# Mutating an antibody Fv against cytochrome b-c1 complex subunit 7

Target, cytochrome b-c1 complex subunit 7: MAYLIPRILSQRSETAARQLFKMNGYNRYGFYHDDLIGGYNNTINPTVAEAYRRLLIDKPEEHDQRVYRALRASQLKIRKEILPEDQWTTYEEDMTKGRYLQPYLRQIEEEEREKARFAVEE

Starting Fv: VH: EVQLVESGGGLVQPGGSLRLSCAASGFTLDYYSMTWVRQAPGKGLEWVSYIRGSSSTTYYADSVKGRFTISRDNSKNTLYLQMNSLRAEDTAVYYCARPHFIGVISGLGVWGQGTLVTVSS VL: DIQMTQSPSSLSASVGDRVTITCQASQDIRNSLNWYQQKPGKAPKLLIYDASFLHTGVPSRFSGSGSGTDFTFTISSLQPEDIATYYCQQTYSPPRTFGQGTKVEIK

Predicted structure:
């Protein structure tokens, strides 16, 4: 079932995906991809806000880890610095642990699709 | 409960080899950067090696580089330290340790009880 | 390699005293410094990470401060159970070196 490839990013070669990861630069601050979805500017997106609410209830330890990553990045930005290279987020970490919000986003999207389908059937 | 349990220590002659094991329970080893720290009798703590979570990147203290190899087997949830060409100055209690946070290397929040390695004629 | 120098090597103090231990790095390590407590015959225990953050479950009488090269660890009111050796550790770059330790004893 090779044609069941997840989303646009995964349709690219592994080499291209790694290059995009390196070009983004957020890994040098120790961020995961999904940390940036939930940034300050995204707190008004109701889907993202609900995803964070579910995460906090399900996995409070991961909430604490996210808070710590944000705090550390703040300190780096104040000092105009990046982490030492051996502490950068790796591509492998980001593609696994760094996608921690995606299950919740998929749940909510499916629920909203069902609600929209039900409302149209009037 | 989160635990680390070291084993494999013992008495070995100079030039010999020994493999230490660190069994992890209550968490998945492969996401954490794992560290070996040793302490010679009556002495302070000495950082030995670490292995990066979710990758194969390894680092070593100069005193052990080329002689010791850190590795892990994620299917057994176990960290290893292969020690070759052992010397008397390698005599120590060896601890494995885990950081408190995934994806952050600092703050070794979980430690094993240690296993004693004695290198003596 | 980054050298970590602790001071003093040992100290004696009375219950209730304020105890201060310093740690000096041979180069700028930002805030990448941890403090550990080790009681005789036991594994070390993390107290403070990233210079000033208290690890979960650690009593509030313990604190840390500093950045760059000069760091301070303080016990605001020494208790009998605080008899231990204390270590700083830099985590800015491998090798992640420890200080030589400070023994704290009760008079």
């Amino acid at each position: 079932m090779a044609y069941l490839i997840p989303r646009i990013l995964s349709q690219r070669s592994e080499t291209a995906a790694r290059q995009l990861f390196k070009m983004n630069g957020y890994n040098r601050y120790g961020f995961y991809h999904d940390d940036l979805i939930g940034g300050y500017n995204n707190t008004i997106n109701p889907t993202v806000a609900e995803a964070y609410r579910r995460l906090l209830i399900d996995k409070p330890e991961e909430h604490d880890q996210r808070v710590y990553r944000a705090l550390r990045a703040s300190q780096l930005k104040i000092r105009k610095e990046i982490l030492p290279e051996d502490q950068w987020t790796t591509y492998e970490e980001d593609m696994t642990k760094g996608r921690y919000l995606q299950p919740y986003l998929r749940q909510i999207e499916e629920e909203e699709r069902e609600k929209a389908r039900f409302a149209v059937e009037e | 409960e989160v635990q680390l349990v070291e084993s494999g220590g013992g008495l070995v002659q100079p030039g010999g080899s020994l493999r230490l094991s660190c069994a992890a329970s209550g968490f998945t080893l492969d996401y954490y950067s794992m560290t070996w720290v040793r302490q010679a009798p009556g002495k302070g703590l000495e950082w030995v090696s670490y292995i990066r979570g979710s990758s194969s990147t390894t680092y070593y203290a100069d005193s052990v580089k080329g002689r010791f190899t850190i590795s892990r087997d994620n299917s057994k949830n176990t960290l290893y330290l292969q020690m070759n060409s052992l010397r008397a100055e390698d005599t120590a209690v060896y601890y494995c340790a885990r950081p408190h946070f995934i994806g952050v290397i600092s703050g070794l929040g979980v430690w094993g009880q240690g296993t004693l390695v004695t290198v003596s004629s | 390699d980054i050298q970590m120098t602790q001071s003093p090597s040992s100290l004696s103090a009375s219950v209730g005293d304020r105890v201060t231990i310093t740690c000096q790095a041979s180069q700028d390590i930002r805030n990448s410094l941890n403090w550990y407590q080790q009681k005789p015959g036991k594994a070390p225990k993390l107290l403070i990470y990233d210079a000033s953050f208290l690890h979960t479950g650690v009593p509030s009488r313990f604190s840390g401060s500093g950045s760059g090269t000069d760091f301070t660890f303080t016990i605001s009111s020494l208790q009998p159970e605080d008899i231990a050796t204390y270590y700083c550790q830099q985590t800015y770059s491998p090798p992640r070196t420890f200080g030589q330790g400070t023994k704290v004893e009760i008079k």

H: and L: mark the binder's heavy and light chains, and unprefixed residues belong to the target. Numbering is sequential along each chain, not by an antibody scheme.

The site includes a helical stretch running from acidic E61 and E62 past Y68 to basic R72 and R79. Beyond it come E81, D86, Q87, E93 and K97. Nothing here is measured in a lab: structures and outcomes alike are computed predictions.

## Around D86 and Y68

The first candidate applies H:Y50T, H:Y59I, H:F101Y and L:P94A to the starting Fv and yields a looser predicted binder. Originally H:Y50 hydrogen-bonds to D86, H:Y59 and L:P94 rest against it, and H:F101 contacts Q65 and Y68. No reliable pose emerges, but smaller side chains may leave D86 poorly enclosed.

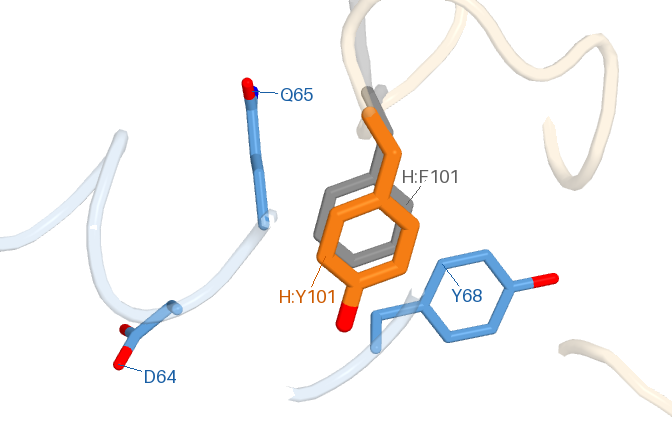
H:F101Y near Q65 and Y68, with the old side chain gray, the new one orange and target residues blue. In every panel, a dashed line is a polar contact in that particular model; the description keeps to bonds found in a majority of the models.

The H:R52K, H:I102P, H:V104P and L:R96Q variant is predicted to bind less avidly than the current lead, still the starting Fv. H:R52 hydrogen-bonds to the D86 and W88 backbones and pairs with E93, while L:R96 pairs with D86. The new geometry is uncertain, but lysine offers fewer hydrogen bonds and glutamine lacks the charge.

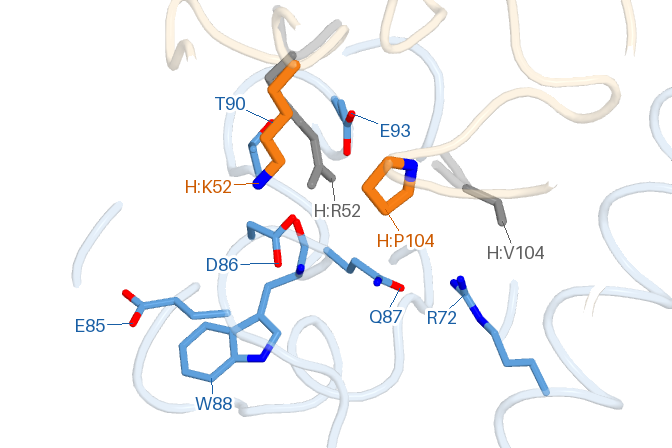
H:R52K and H:V104P overlaid on the earlier pose, with R72, D86, W88 and E93.

Predicted affinity after H:I102P, H:I105D and L:D50W: improved. In CDR-H3, the proline keeps Q65 and trades K97 for Y68. The aspartate replaces a Q87 contact with a hydrogen bond to Y68 and a salt bridge to R72. In CDR-L2, tryptophan gives up a hydrogen bond to Y68 but spreads across Y68, L71, R72 and Q75.

The pose shifts too, bringing H:T28 to E61 and H:D30 to K97, and easing a like-charge encounter between L:R30 and R79. Broader packing and better charge pairing may both contribute. This candidate becomes the current lead.

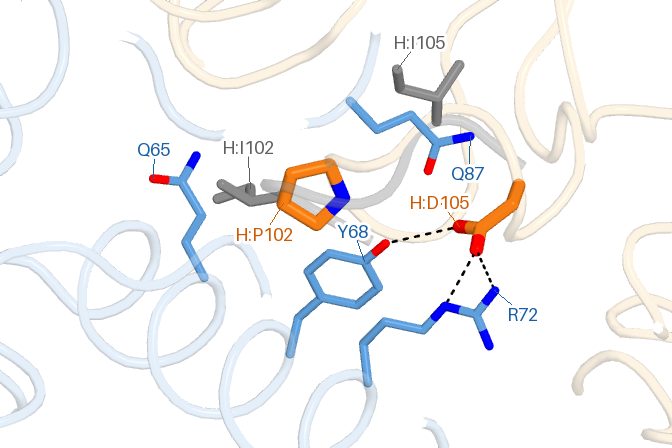
H:I105D and H:I102P near Q65, Y68 and R72, with the old binder overlaid on the new pose.

With H:D30S, H:G103R, H:D105T and L:N31D, the modelled complex seems far more loosely bound. The salt bridges to K97 and R72 both lose their acids. Arginine also adds bulk where glycine only grazes Y68, though without a trustworthy pose any crowding is conjecture.

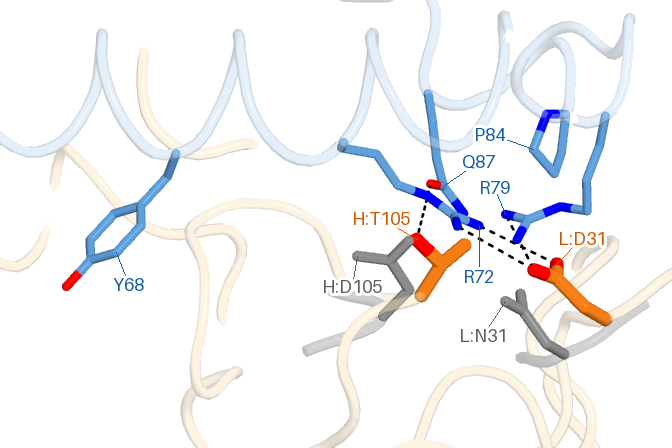
H:D105T and L:N31D with Y68, R72 and R79.

## CDR-H1, CDR-H2 and the acidic patches

Applying H:T28N, H:Y31T, L:W50L and L:Y92L yields a looser predicted binder. In the current lead, H:T28 hydrogen-bonds to E61, and H:Y31 lies across E61, E62 and Q65 with a hydrogen bond to E62. L:Y92 rests on P84. The candidate cannot be placed confidently, but removing three aromatic side chains plausibly costs packing.

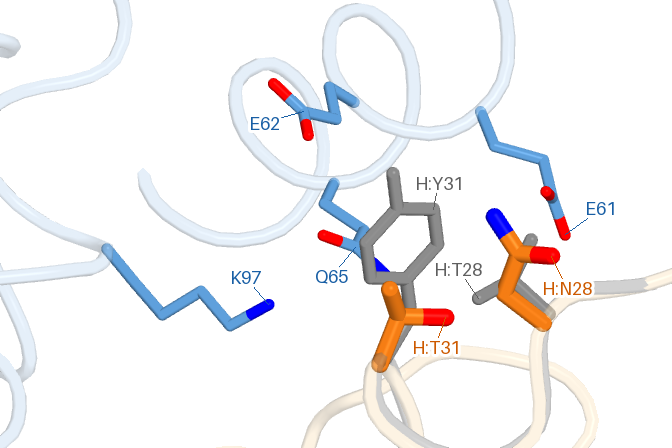
H:Y31T and H:T28N overlaid on the earlier pose, beside E61, E62 and Q65.

The H:D30W, H:Y31R, H:Y50R and H:R52H variant is expected to bind less avidly than the current lead. Its arginines replace tyrosines that hydrogen-bond to E62 and D86, while K97 and E93 lose their charged partners. The pose is unresolved, but positive charge near the target's acids apparently cannot compensate.

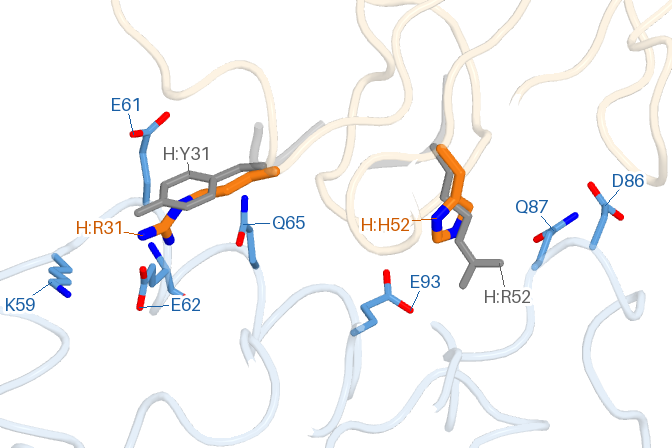
H:R52H and H:Y31R overlaid on the earlier pose, with E61, E62, D86 and E93.

Computed affinity after H:Y31R, H:Y50H and H:Y59N: sharply reduced. All three tyrosines face acids, E62 for the first and D86 for the others. Their replacements have no dependable contacts to inspect, but this surface may prefer a broad ring with a hydroxyl to polarity alone.

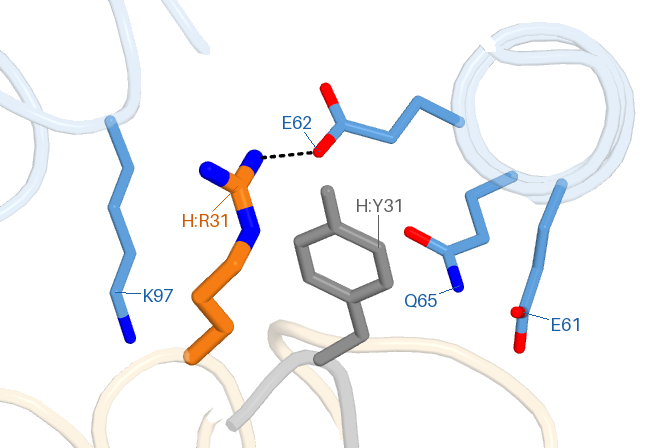
H:Y31R among E61, E62, Q65 and K97.

With H:D30N, H:G53N, H:Y59K and L:N31D, the predicted complex seems much more loosely bound, and its arrangement is unclear. H:D30N neutralizes the partner of K97, and H:Y59K removes a ring from D86. H:G53 has no steady target contact and L:N31 only brushes R72 and R79, so contacts say little about those two.

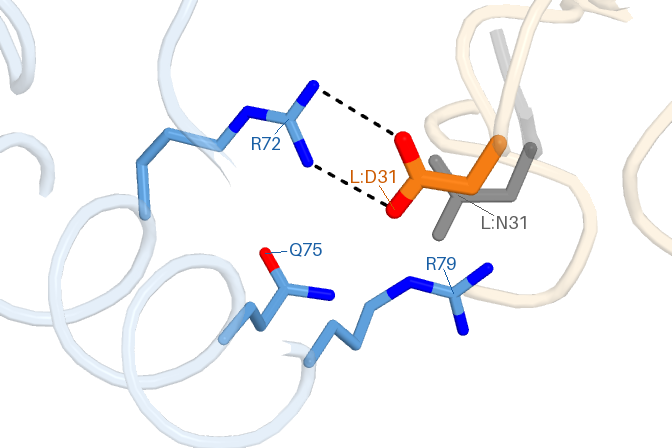
L:N31D near R72, Q75 and R79.

H:R52Y, H:G53H, H:S54K and H:P102V together yield a binder predicted to be looser. They replace the serine beside E93 and the proline against Q65 and Y68, and again remove the CDR-H2 arginine. No pose is convincing, but tyrosine cannot supply the E93 salt bridge, which may matter.

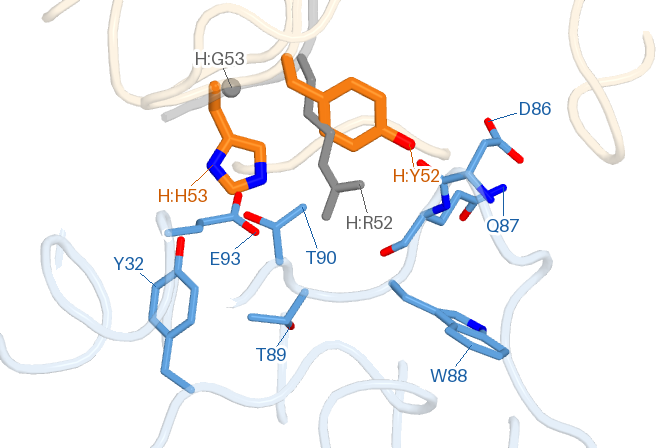
H:R52Y and H:G53H overlaid on the earlier pose, near D86, W88 and E93.

## CDR-H3 and the light chain along the helix

The H:R52K, H:V104P and L:W50D variant is predicted to bind far less avidly than the current lead. Restoring L:D50 removes the large ring covering the helix, lysine may weaken the H:R52 network, and proline could distort CDR-H3 beside Q87. With no settled pose, these remain possibilities.

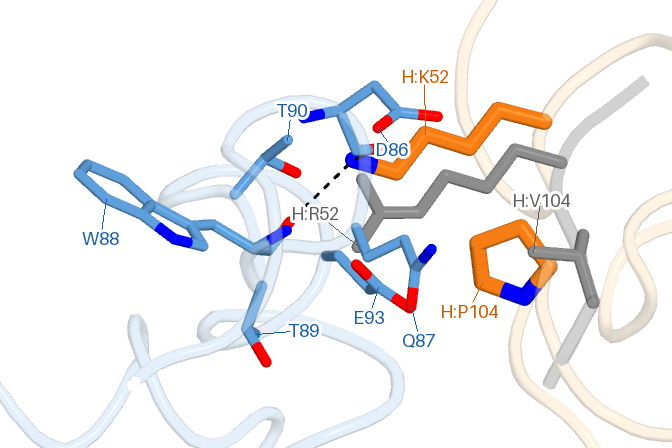
H:R52K and H:V104P with D86, Q87, W88 and E93.

Expected affinity after H:Y31Q, H:F101Y and H:V104H: greatly reduced. The ring over E61 and E62 disappears, and hydrophobic side chains against Y68 and Q87 become more polar. The new contacts are unknown. Every candidate replacing H:Y31 has fared worse, although always alongside other mutations.

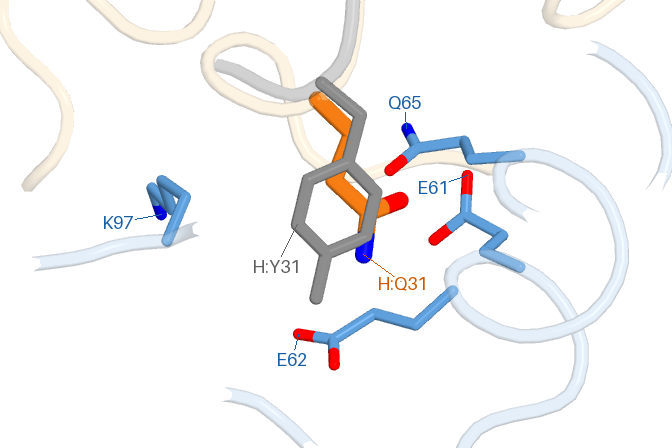
H:Y31Q overlaid on the earlier pose, near E61, E62 and Q65.

With H:V104G, L:N31Y, L:S52D and L:F53Y, the modelled complex seems far more tightly bound. L:Y31 lies against R79 and E81, where asparagine hardly reached the target. L:D52 forms a salt bridge to R79 from a previously idle position, and L:Y53 settles onto Q75.

Glycine mostly relinquishes Q87, but the H:D105 backbone now hydrogen-bonds to it. H:F101 gains L71 and framework L:Y49 bonds to Q75, while the H:D105 bond to Y68 and the L:Y92 contact with P84 are lost. Engaging R79 with both ring and acid plausibly helps, though no mutation is tested alone. This becomes the current lead.

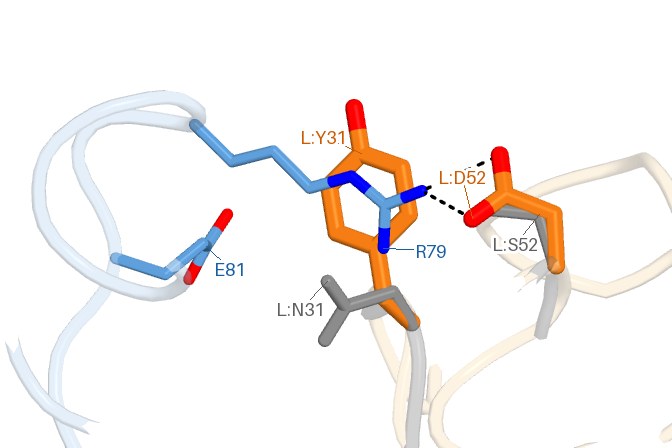
L:N31Y and L:S52D beside R79 and E81, with the old binder overlaid on the new pose.

Applying H:F101L, L:Y53K and L:T91S yields a binder predicted to match the current lead, which stays in place. Leucine keeps the contacts with Y68, L71 and R72, suggesting that aromaticity is optional here. Lysine exchanges Q75 packing for proximity to like-charged R79, and L:S91 remains peripheral. The contacts do not clearly explain why there is no net cost.

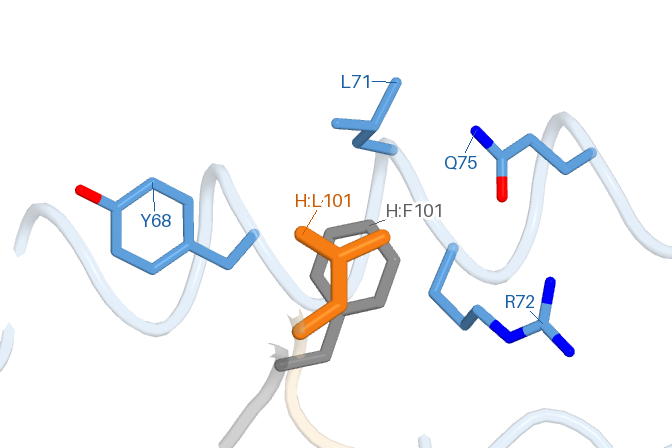
H:F101L against Y68, L71 and R72.

The H:D105G, L:R30T, L:Y31H and L:Y49D variant is expected to bind much less avidly than the current lead. Glycine preserves the backbone bond to Q87, but E81 loses both its L:R30 salt bridge and its L:Y31 packing. L:D49 bonds to Y68 instead of Q75. The pose shifts and breaks the H:T28 and H:D30 links to E61 and K97, so the damage seems to spread across the interface.

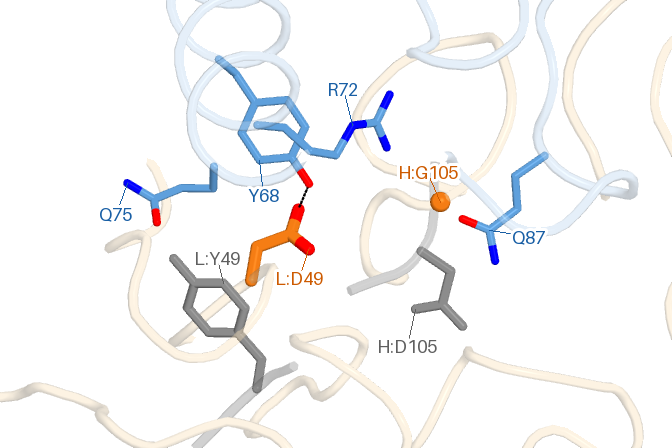
H:D105G and L:Y49D with Y68, Q75 and Q87.

## The whole interface

The best design carries H:I102P, H:V104G, H:I105D, L:N31Y, L:D50W, L:S52D and L:F53Y. It is predicted to bind far better than the start, with moderate confidence in its interface.

Final Fv: VH: EVQLVESGGGLVQPGGSLRLSCAASGFTLDYYSMTWVRQAPGKGLEWVSYIRGSSSTTYYADSVKGRFTISRDNSKNTLYLQMNSLRAEDTAVYYCARPHFPGGDSGLGVWGQGTLVTVSS VL: DIQMTQSPSSLSASVGDRVTITCQASQDIRYSLNWYQQKPGKAPKLLIYWADYLHTGVPSRFSGSGSGTDFTFTISSLQPEDIATYYCQQTYSPPRTFGQGTKVEIK

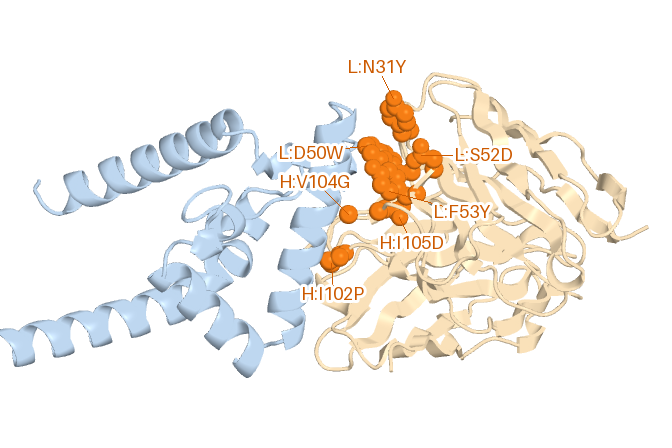
The final complex, with the target pale blue, the binder pale orange and mutated side chains as orange spheres.

The predictions favor aromatic packing flanked by matched charges. Toward the target's acids, that means tyrosines at H:31, H:50 and H:59, a hydrogen-bonding threonine at H:28, and arginines at H:52, L:30 and L:96. Toward K97 and R79, it means aspartates at H:30 and L:52. Along the helix and out to E81, they favor L:W50, L:Y31, H:P102 and a hydrophobic side chain, phenylalanine or leucine, at H:101.

They disfavor replacing the heavy-chain tyrosines, even with positive charges, shrinking L:W50, or removing salt-bridge partners. Because mutations always come in groups, each single-position preference remains an inference.